# Reshaping a minibinder against a polyketide cyclase family protein

The target was a polyketide cyclase/dehydrase/lipid transport protein from Oryzihumus, and the starting design was a helical minibinder of 64 residues. Every structure and binding outcome here came from prediction, not measurement.

Target sequence: MLLTDIPLLRSAVRACPVDIVDETYIHVPPEALSALVADSANHRQWWPHLSLHTTRDRGVKGQRWAVVGRITGTMEIWLEPFRDGVILHHYVRGHATGWRRRSEAARHTLRWKRVVTRLKDSLEGRAL

Starting binder: SLEELIREIREEVESRPGITADEAFKIIDERFDEFAEKNGLSEDEKRKNIARAKGQILFDYDLD

A model of the two together, with the target as the first chain:
Amino acid sequence: MLLTDIPLLRSAVRACPVDIVDETYIHVPPEALSALVADSANHRQWWPHLSLHTTRDRGVKGQRWAVVGRITGTMEIWLEPFRDGVILHHYVRGHATGWRRRSEAARHTLRWKRVVTRLKDSLEGRAL
Amino acid sequence: SLEELIREIREEVESRPGITADEAFKIIDERFDEFAEKNGLSEDEKRKNIARAKGQILFDYDLD
């Protein structure tokens, strides 16, 4: 989405675009991941600075949210079945405002990579 | 060109009312495999462009 196509660019508030893409393979059935992804307690733990509103519940395929907070826009987790596990795709598109807006995309990406890596290690370490 | 590829993918998605995200993503994967082979994209460059295209299509068309 281009900055000029976002209504918020017509306000007095400056915004930086956010366009995040991440992929992580996790060796578990998609159903195990879809339950975790849908749980709002996990959302608060993973993204403490965002408020999420589910805009599309795709079940075993994942979740799509409207997000407000340090990043405002849309966010997705898509669970793609692959071999004996899942490729977990994470997408964020929107904008960041405020005085640290230029670094919000990088901060989100780093936080997410830590979160999803710990999730992968935990799930695959418990894999039975 | 990459812009032309994305436009062609969007036209194909738009031509299929009710297309699911899985169906659109398969189109994207197939088209980028062909594009990367013809244009010599590295696997890393191909993967990055696929992920971006999937995100754009997923959000722009609010796919299931």
């Amino acid at each position: 989405m281009l900055l000029t196509d976002i209504p918020l660019l017509r306000s007095a508030v400056r915004a930086c675009p956010v366009d995040i893409v991440d992929e992580t393979y996790i060796h578990v059935p998609p159903e195990a991941l879809s339950a975790l992804v849908a749980d709002s307690a996990n959302h608060r733990q993973w993204w403490p600075h965002l408020s999420l509103h589910t805009t599309r519940d795709r079940g075993v395929k994942g979740q799509r949210w409207a997000v407000v907070g340090r990043i405002t826009g849309t966010m997705e987790i898509w669970l793609e079945p692959f071999r004996d596990g899942v490729i977990l795709h994470h997408y964020v598109r929107g904008h960041a405002t405020g005085w640290r807006r230029r670094s919000e995309a990088a901060r989100h990406t780093l936080r997410w990579k830590r979160v999803v890596t710990r999730l992968k290690d935990s799930l695959e370490g418990r894999a039975l | 060109s990459l812009e032309e590829l994305i436009r062609e993918i969007r036209e194909e998605v738009e031509s299929r009312p009710g297309i699911t995200a899985d169906e659109a993503f398969k189109i994207i994967d197939e088209r980028f495999d062909e594009f990367a082979e013809k244009n010599g994209l590295s696997e890393d460059e191909k993967r990055k462009n696929i992920a971006r295209a999937k995100g754009q299509i997923l959000f722009d068309y609010d796919l299931d």

The binder lay across the target's strands. Helix 2 met target Lys61 and Trp78, helix 3 covered target Tyr91 and Arg93, and an acidic tail reached target Arg56, Arg58 and Arg64. Below, residues belong to the binder unless marked as the target's. Each variant was built from, and compared with, the best design so far.

## The tail and the hydrophobic contacts

The first variant was p.Lys54Arg + p.Asp62Tyr + p.Leu63Ile. Lys54 had rested on target Trp78, Asp62 had formed salt bridges with target Arg56 and Arg64, and Leu63 had shared a backbone hydrogen bond with the latter. Binding was predicted to be much weaker. No reliable pose emerged, perhaps partly because tyrosine lacks the charge that suits arginines.

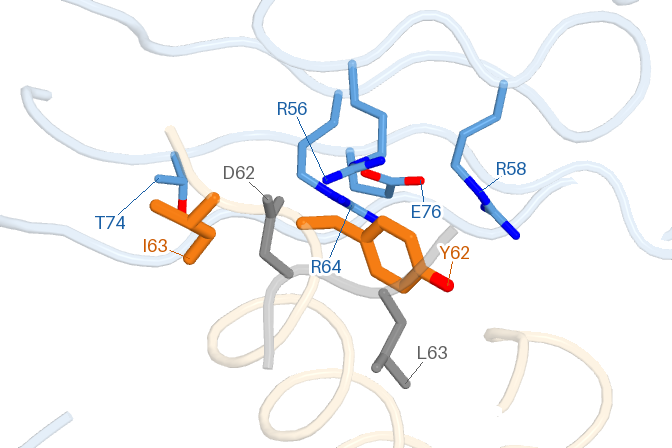
p.Leu63Ile + p.Asp62Tyr on the earlier pose near target Arg56 and Arg64, with old side chains gray, new ones orange and target residues blue. Dashes in these pictures mark polar contacts in a single prediction; the description keeps to bonds found in a majority of the models.

In p.Phe25Trp + p.Phe59Leu + p.Asp62Ser, the same aspartate changed along with Phe25, which lay against target Trp78, and Phe59, which touched target Met75, Glu76, Tyr91 and Arg93. The combination was expected to reduce affinity greatly. Its placement was uncertain, and losing either the charge or the Phe59 ring could have contributed.

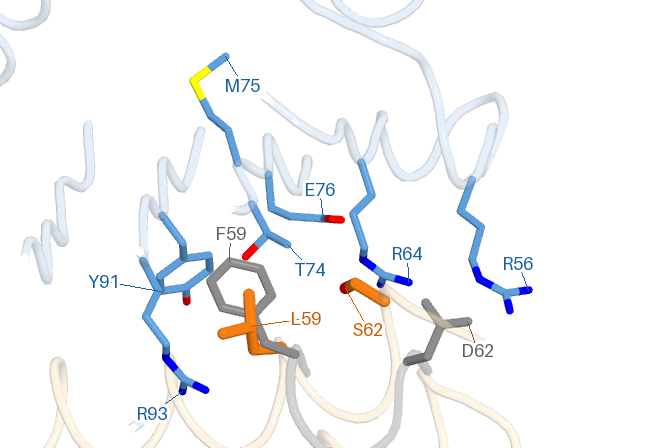
p.Phe59Leu + p.Asp62Ser on the earlier pose, near target Arg56, Arg64 and Tyr91.

Both phenylalanines changed again in p.Phe25Lys + p.Arg52Ile + p.Phe59His, as did Arg52, the salt-bridge partner of target Asp19. This was predicted to be strongly deleterious. The complex could not be modelled reliably; polar side chains may have been poor substitutes for hydrophobic rings.

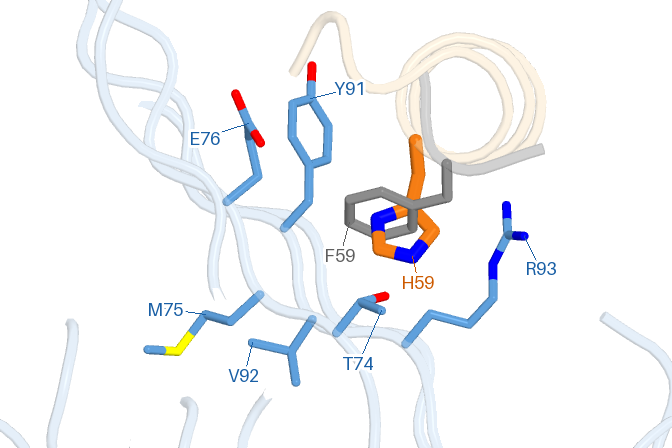
p.Phe59His on the earlier pose, beside target Tyr91 and Arg93.

The variant p.Phe25Glu + p.Phe59Met + p.Leu63Ile altered those two rings and the leucine bonded to target Arg64. It was predicted to bind far more weakly, with no dependable pose. Glutamate and flexible methionine possibly failed to reproduce the aromatic packing.

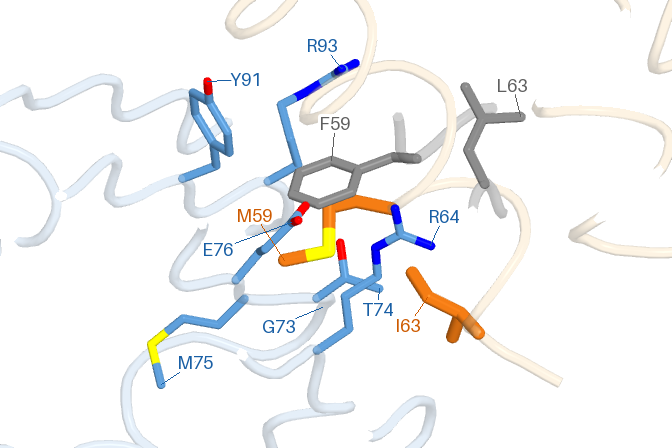
p.Phe59Met + p.Leu63Ile with target Arg64, Glu76 and Tyr91.

With p.Phe25Gly + p.Lys54Ala + p.Leu63Val, two side chains touching target Trp78 changed alongside the tail leucine. The set was predicted to diminish binding sharply. No trustworthy arrangement emerged, though the smaller residues plausibly left that tryptophan uncovered.

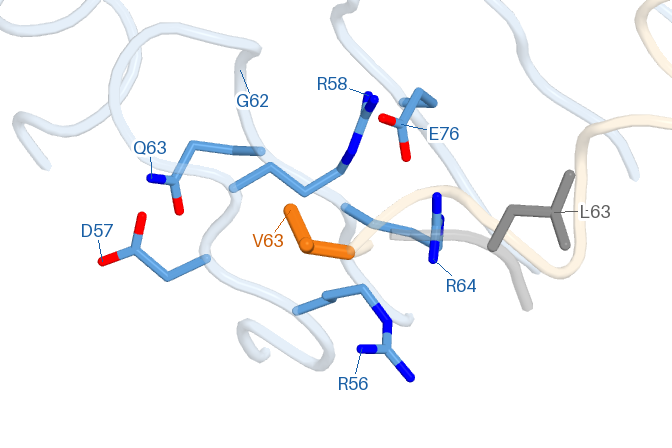
p.Leu63Val on the earlier pose, near target Arg56, Arg58 and Arg64.

## Helix 3 and its surroundings

The replacements p.Ala51Ile + p.Gln56Glu + p.Phe59Val all lay in helix 3. Ala51 had grazed target Val21, Glu23 and Tyr91, while Gln56, like Phe59, had leaned on target Arg93. Together they were expected to reduce affinity. The pose was uncertain, but valine may have been too short to replace the ring.

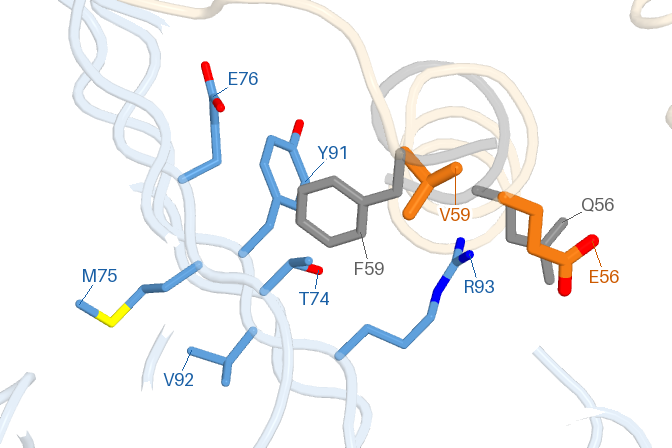
p.Phe59Val + p.Gln56Glu on the earlier pose, near target Tyr91 and Arg93.

The single replacement p.Gly55Tyr changed a residue in faint contact with target Tyr91 and Arg93. It was predicted to boost binding greatly, and this variant became the best design so far. Tyr55 packed against target Asp19, Val21, Tyr91 and Arg93, hydrogen bonding to the aspartate and arginine. Its ring probably filled vacant space, with a hydroxyl suited to the polar rim.

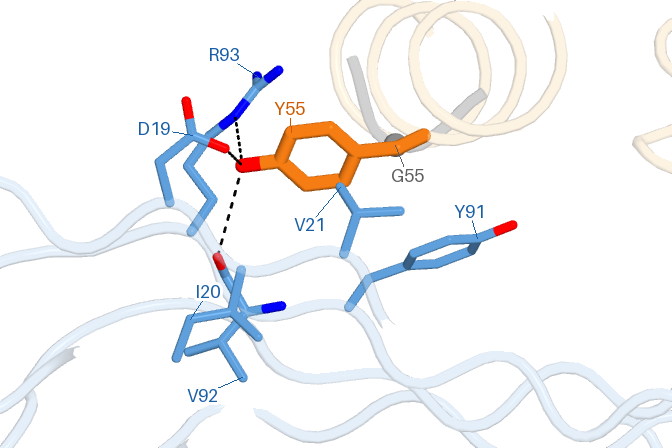
p.Gly55Tyr among target Asp19, Val21, Tyr91 and Arg93.

With Tyr55 carried forward, p.Leu63Gln changed a residue whose backbone hydrogen bond now went to target Arg58. The variant was predicted to bind much more weakly and had no reliable pose. A backbone contact alone did not explain this sensitivity.

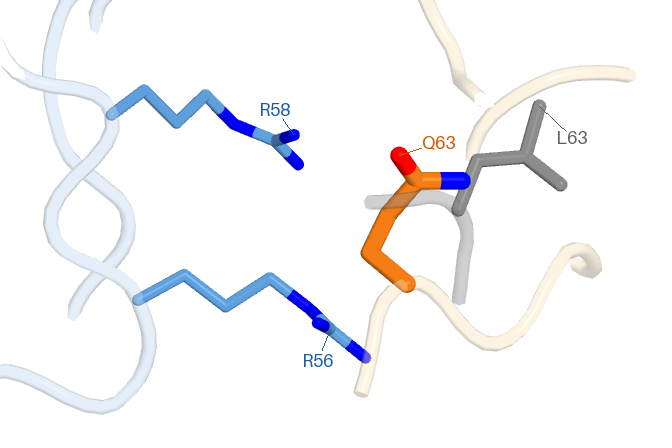
p.Leu63Gln on the earlier pose, beside target Arg56 and Arg58.

Next came p.Arg52Val + p.Leu58Gln + p.Phe59Tyr. Arg52 had paired with target Asp19, and the contacts of Leu58 and Phe59 both included target Glu76 and Tyr91. Affinity was expected to fall steeply. The binder could not be placed with confidence; the missing charge and the added polarity were both possible causes.

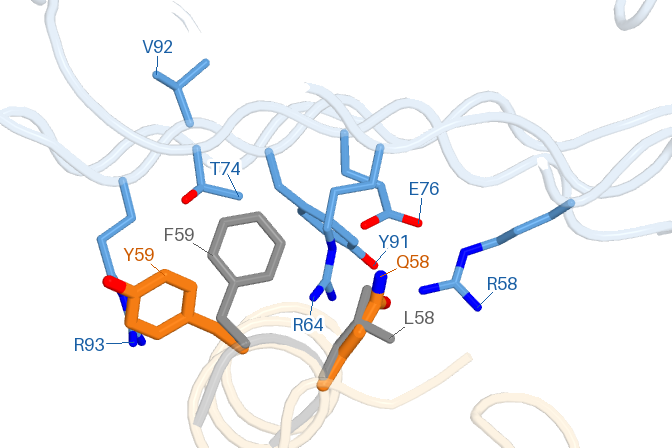
p.Phe59Tyr + p.Leu58Gln on the earlier pose, near target Glu76 and Tyr91.

In p.Asp22Ser + p.Arg31Lys + p.Phe59Pro, Phe59 changed with Asp22, which had touched target Trp78 and paired with target Lys61, and Arg31, which had no lasting partner. These replacements were predicted to be highly deleterious. The pose was unresolved, and proline may have distorted helix 3.

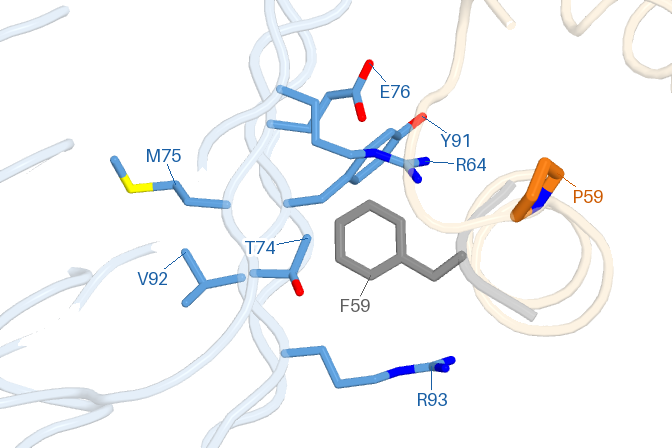
p.Phe59Pro on the earlier pose, near target Thr74, Tyr91 and Arg93.

The variant p.Lys48Ala + p.Tyr55Met + p.Phe59Gln exchanged both rings on target Tyr91 and Arg93, plus a lysine without stable contacts. It was predicted to diminish binding. Met55 settled against target Glu76, Trp78, His89 and Tyr91, and Gln59 against target Thr74, Glu76 and Tyr91. Neither reached target Arg93, which was probably part of the cost.

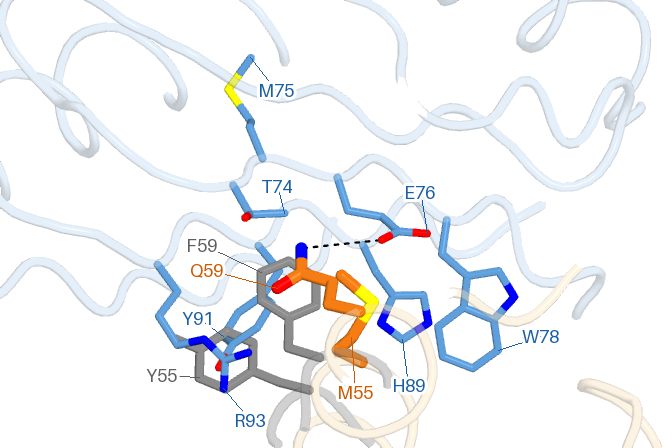
p.Tyr55Met + p.Phe59Gln with target Glu76, Trp78 and Tyr91.

## The charged edges and the aromatic centre

The loop replacement p.Thr20Asp changed a residue with no persistent target contact. It was expected to reduce affinity substantially. Asp20 formed a salt bridge with target Lys61, but Asp22 stopped packing there, suggesting that the two acids competed for one lysine.

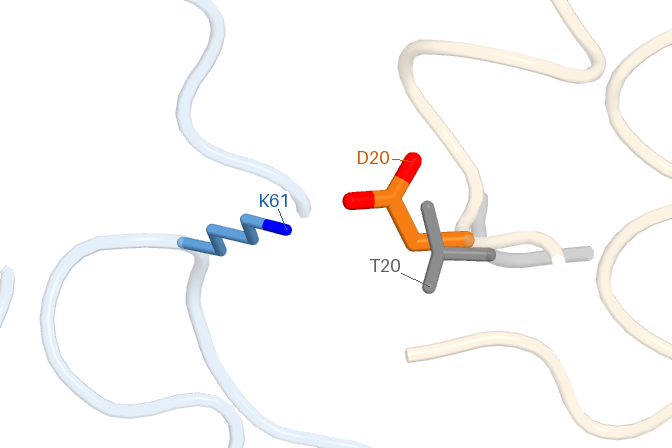
p.Thr20Asp beside target Lys61.

Back in the tail, p.Leu63Phe replaced the leucine that shared a backbone hydrogen bond with target Arg58. Much weaker binding was predicted. Without a dependable pose, the reason remained unclear.

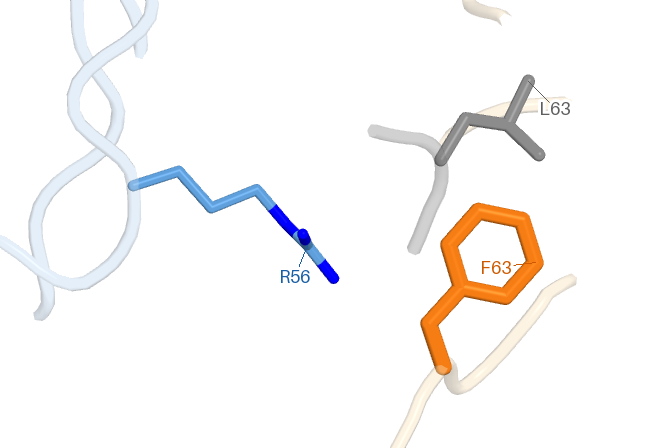
p.Leu63Phe on the earlier pose, beside target Arg56.

In p.Arg7Lys + p.Ala53Leu + p.Tyr55Met, only the tyrosine had held steady contacts, including hydrogen bonds to target Asp19 and Arg93. The trio was predicted to be severely deleterious. Met55 touched only target Tyr91, Leu58 lost its packing there, and Asp22 no longer packed against target Lys61. Removing the tyrosine's network likely contributed.

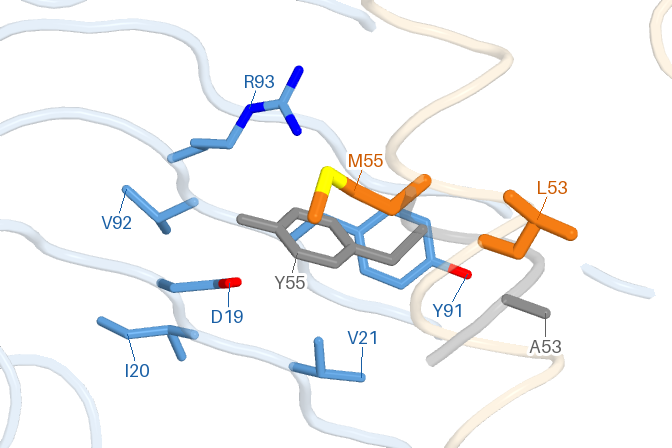
p.Tyr55Met + p.Ala53Leu with target Asp19, Tyr91 and Arg93.

The replacement p.Asp60Leu changed a salt-bridge partner of target Arg93. It was predicted to diminish binding greatly. No convincing pose was found, consistent with a need for negative charge beside that arginine.

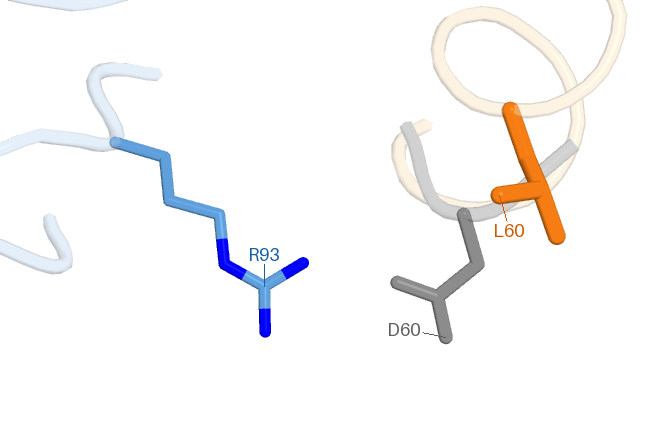
p.Asp60Leu with target Arg93.

The variant p.Asp22Thr + p.Leu58Met + p.Leu63Phe spanned the interface. Asp22 had contacted target Lys61 and Trp78, Leu58 had met target Arg64, Glu76 and Tyr91, and Leu63 had bonded to target Arg58. It was predicted to bind more tightly and became the best design so far.

Thr22 only brushed the aspartate's former partners. Met58 packed against target Trp78 and Tyr91, keeping the backbone bond to target Arg64. Phe63 made backbone hydrogen bonds to target Arg56 and Arg58, and Phe25 gained contact with target His89. Better packing around the tryptophan may have helped, but no replacement could be credited alone. Notably, p.Leu63Phe had been predicted to be strongly deleterious by itself.

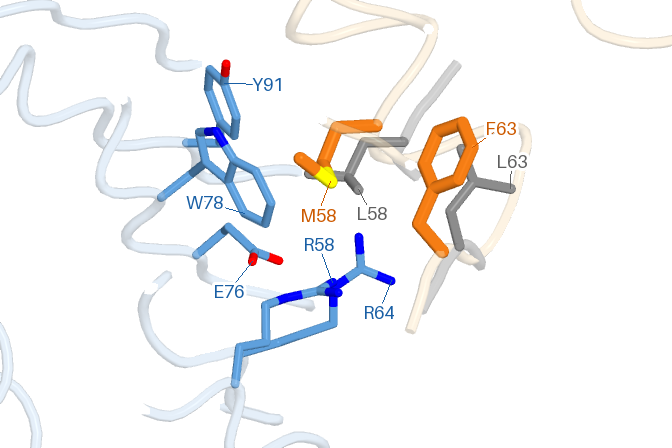
p.Leu58Met + p.Leu63Phe with target Arg58, Arg64, Trp78 and Tyr91.

On that background came p.Thr20Asp + p.Asp29Asn + p.Gln56Glu. Thr20 had lacked a steady partner, Asp29 had sat near the like charge of target Glu80, and Gln56 had skimmed target Arg93. The combination was expected to enhance affinity, and all three replacements were kept.

Asn29 hydrogen bonded to target Glu80, plausibly relieving repulsion, while Glu56 stayed peripheral. Asp20 again paired with target Lys61, perhaps more usefully now that Asp22 was gone. The backbone bond to target Arg64 passed from Met58 to Phe59, and Tyr55 and Met58 each lost some packing, so the individual contributions remained uncertain.

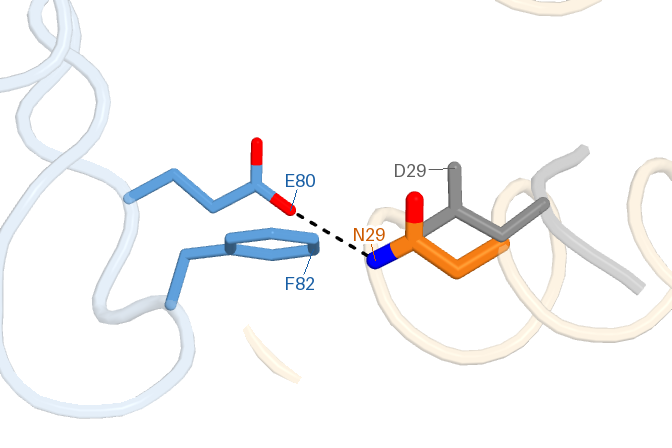
p.Asp29Asn beside target Glu80 and Phe82.

With p.Tyr55Glu, an acid replaced the ring that rested on target Val21 and Tyr91 and hydrogen bonded to target Asp19 and Arg93. The variant was predicted to bind far more weakly. Glu55 formed a salt bridge with target Arg93, but Asp60 lost its own, and the new charge lay near target Glu76. Repulsion and reduced packing probably outweighed the exchanged bridge.

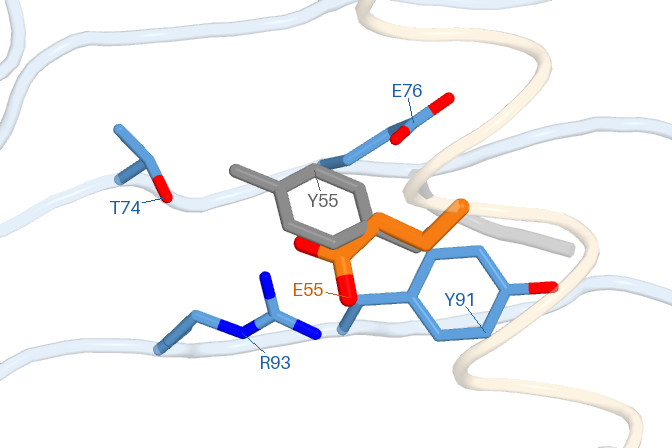
p.Tyr55Glu near target Glu76, Tyr91 and Arg93, with the old binder laid onto the new pose.

## The whole interface

The best design overall carried p.Thr20Asp + p.Asp22Thr + p.Asp29Asn + p.Gly55Tyr + p.Gln56Glu + p.Leu58Met + p.Leu63Phe. Its interface was modelled with confidence, and it was predicted to bind far more tightly than the start.

Final binder: SLEELIREIREEVESRPGIDATEAFKIINERFDEFAEKNGLSEDEKRKNIARAKYEIMFDYDFD

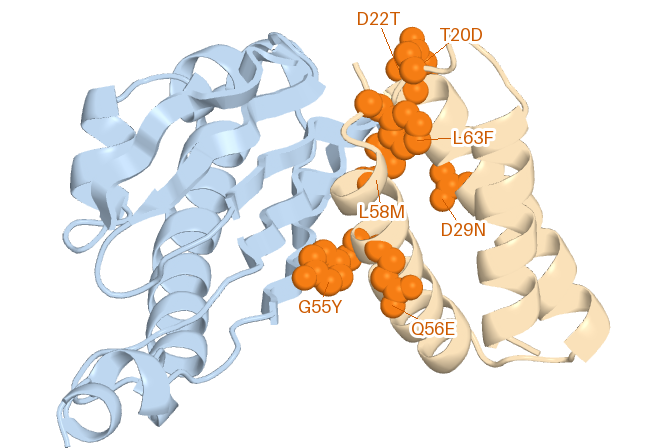
The final complex, with the target pale blue, the binder pale orange and side chains that differ from the start as orange spheres.

The predictions favored an aromatic centre: Tyr55 for packing and for hydrogen bonds to target Asp19 and Arg93, Phe59 against target Tyr91, and Phe25 with Met58 on target Trp78. Around it they favored acids facing basic residues, with Asp60 at target Arg93, Asp62 and Asp64 near target Arg56, and a single acid from position 20 or 22 at target Lys61. Neutral Asn29 appeared to suit target Glu80.

They argued against replacing Tyr55, making position 60 hydrophobic or crowding acids together. Every variant that replaced Phe25 or Phe59 also fared worse, although always with other changes present. Position 63 called for caution, since phenylalanine was accepted there only in combination.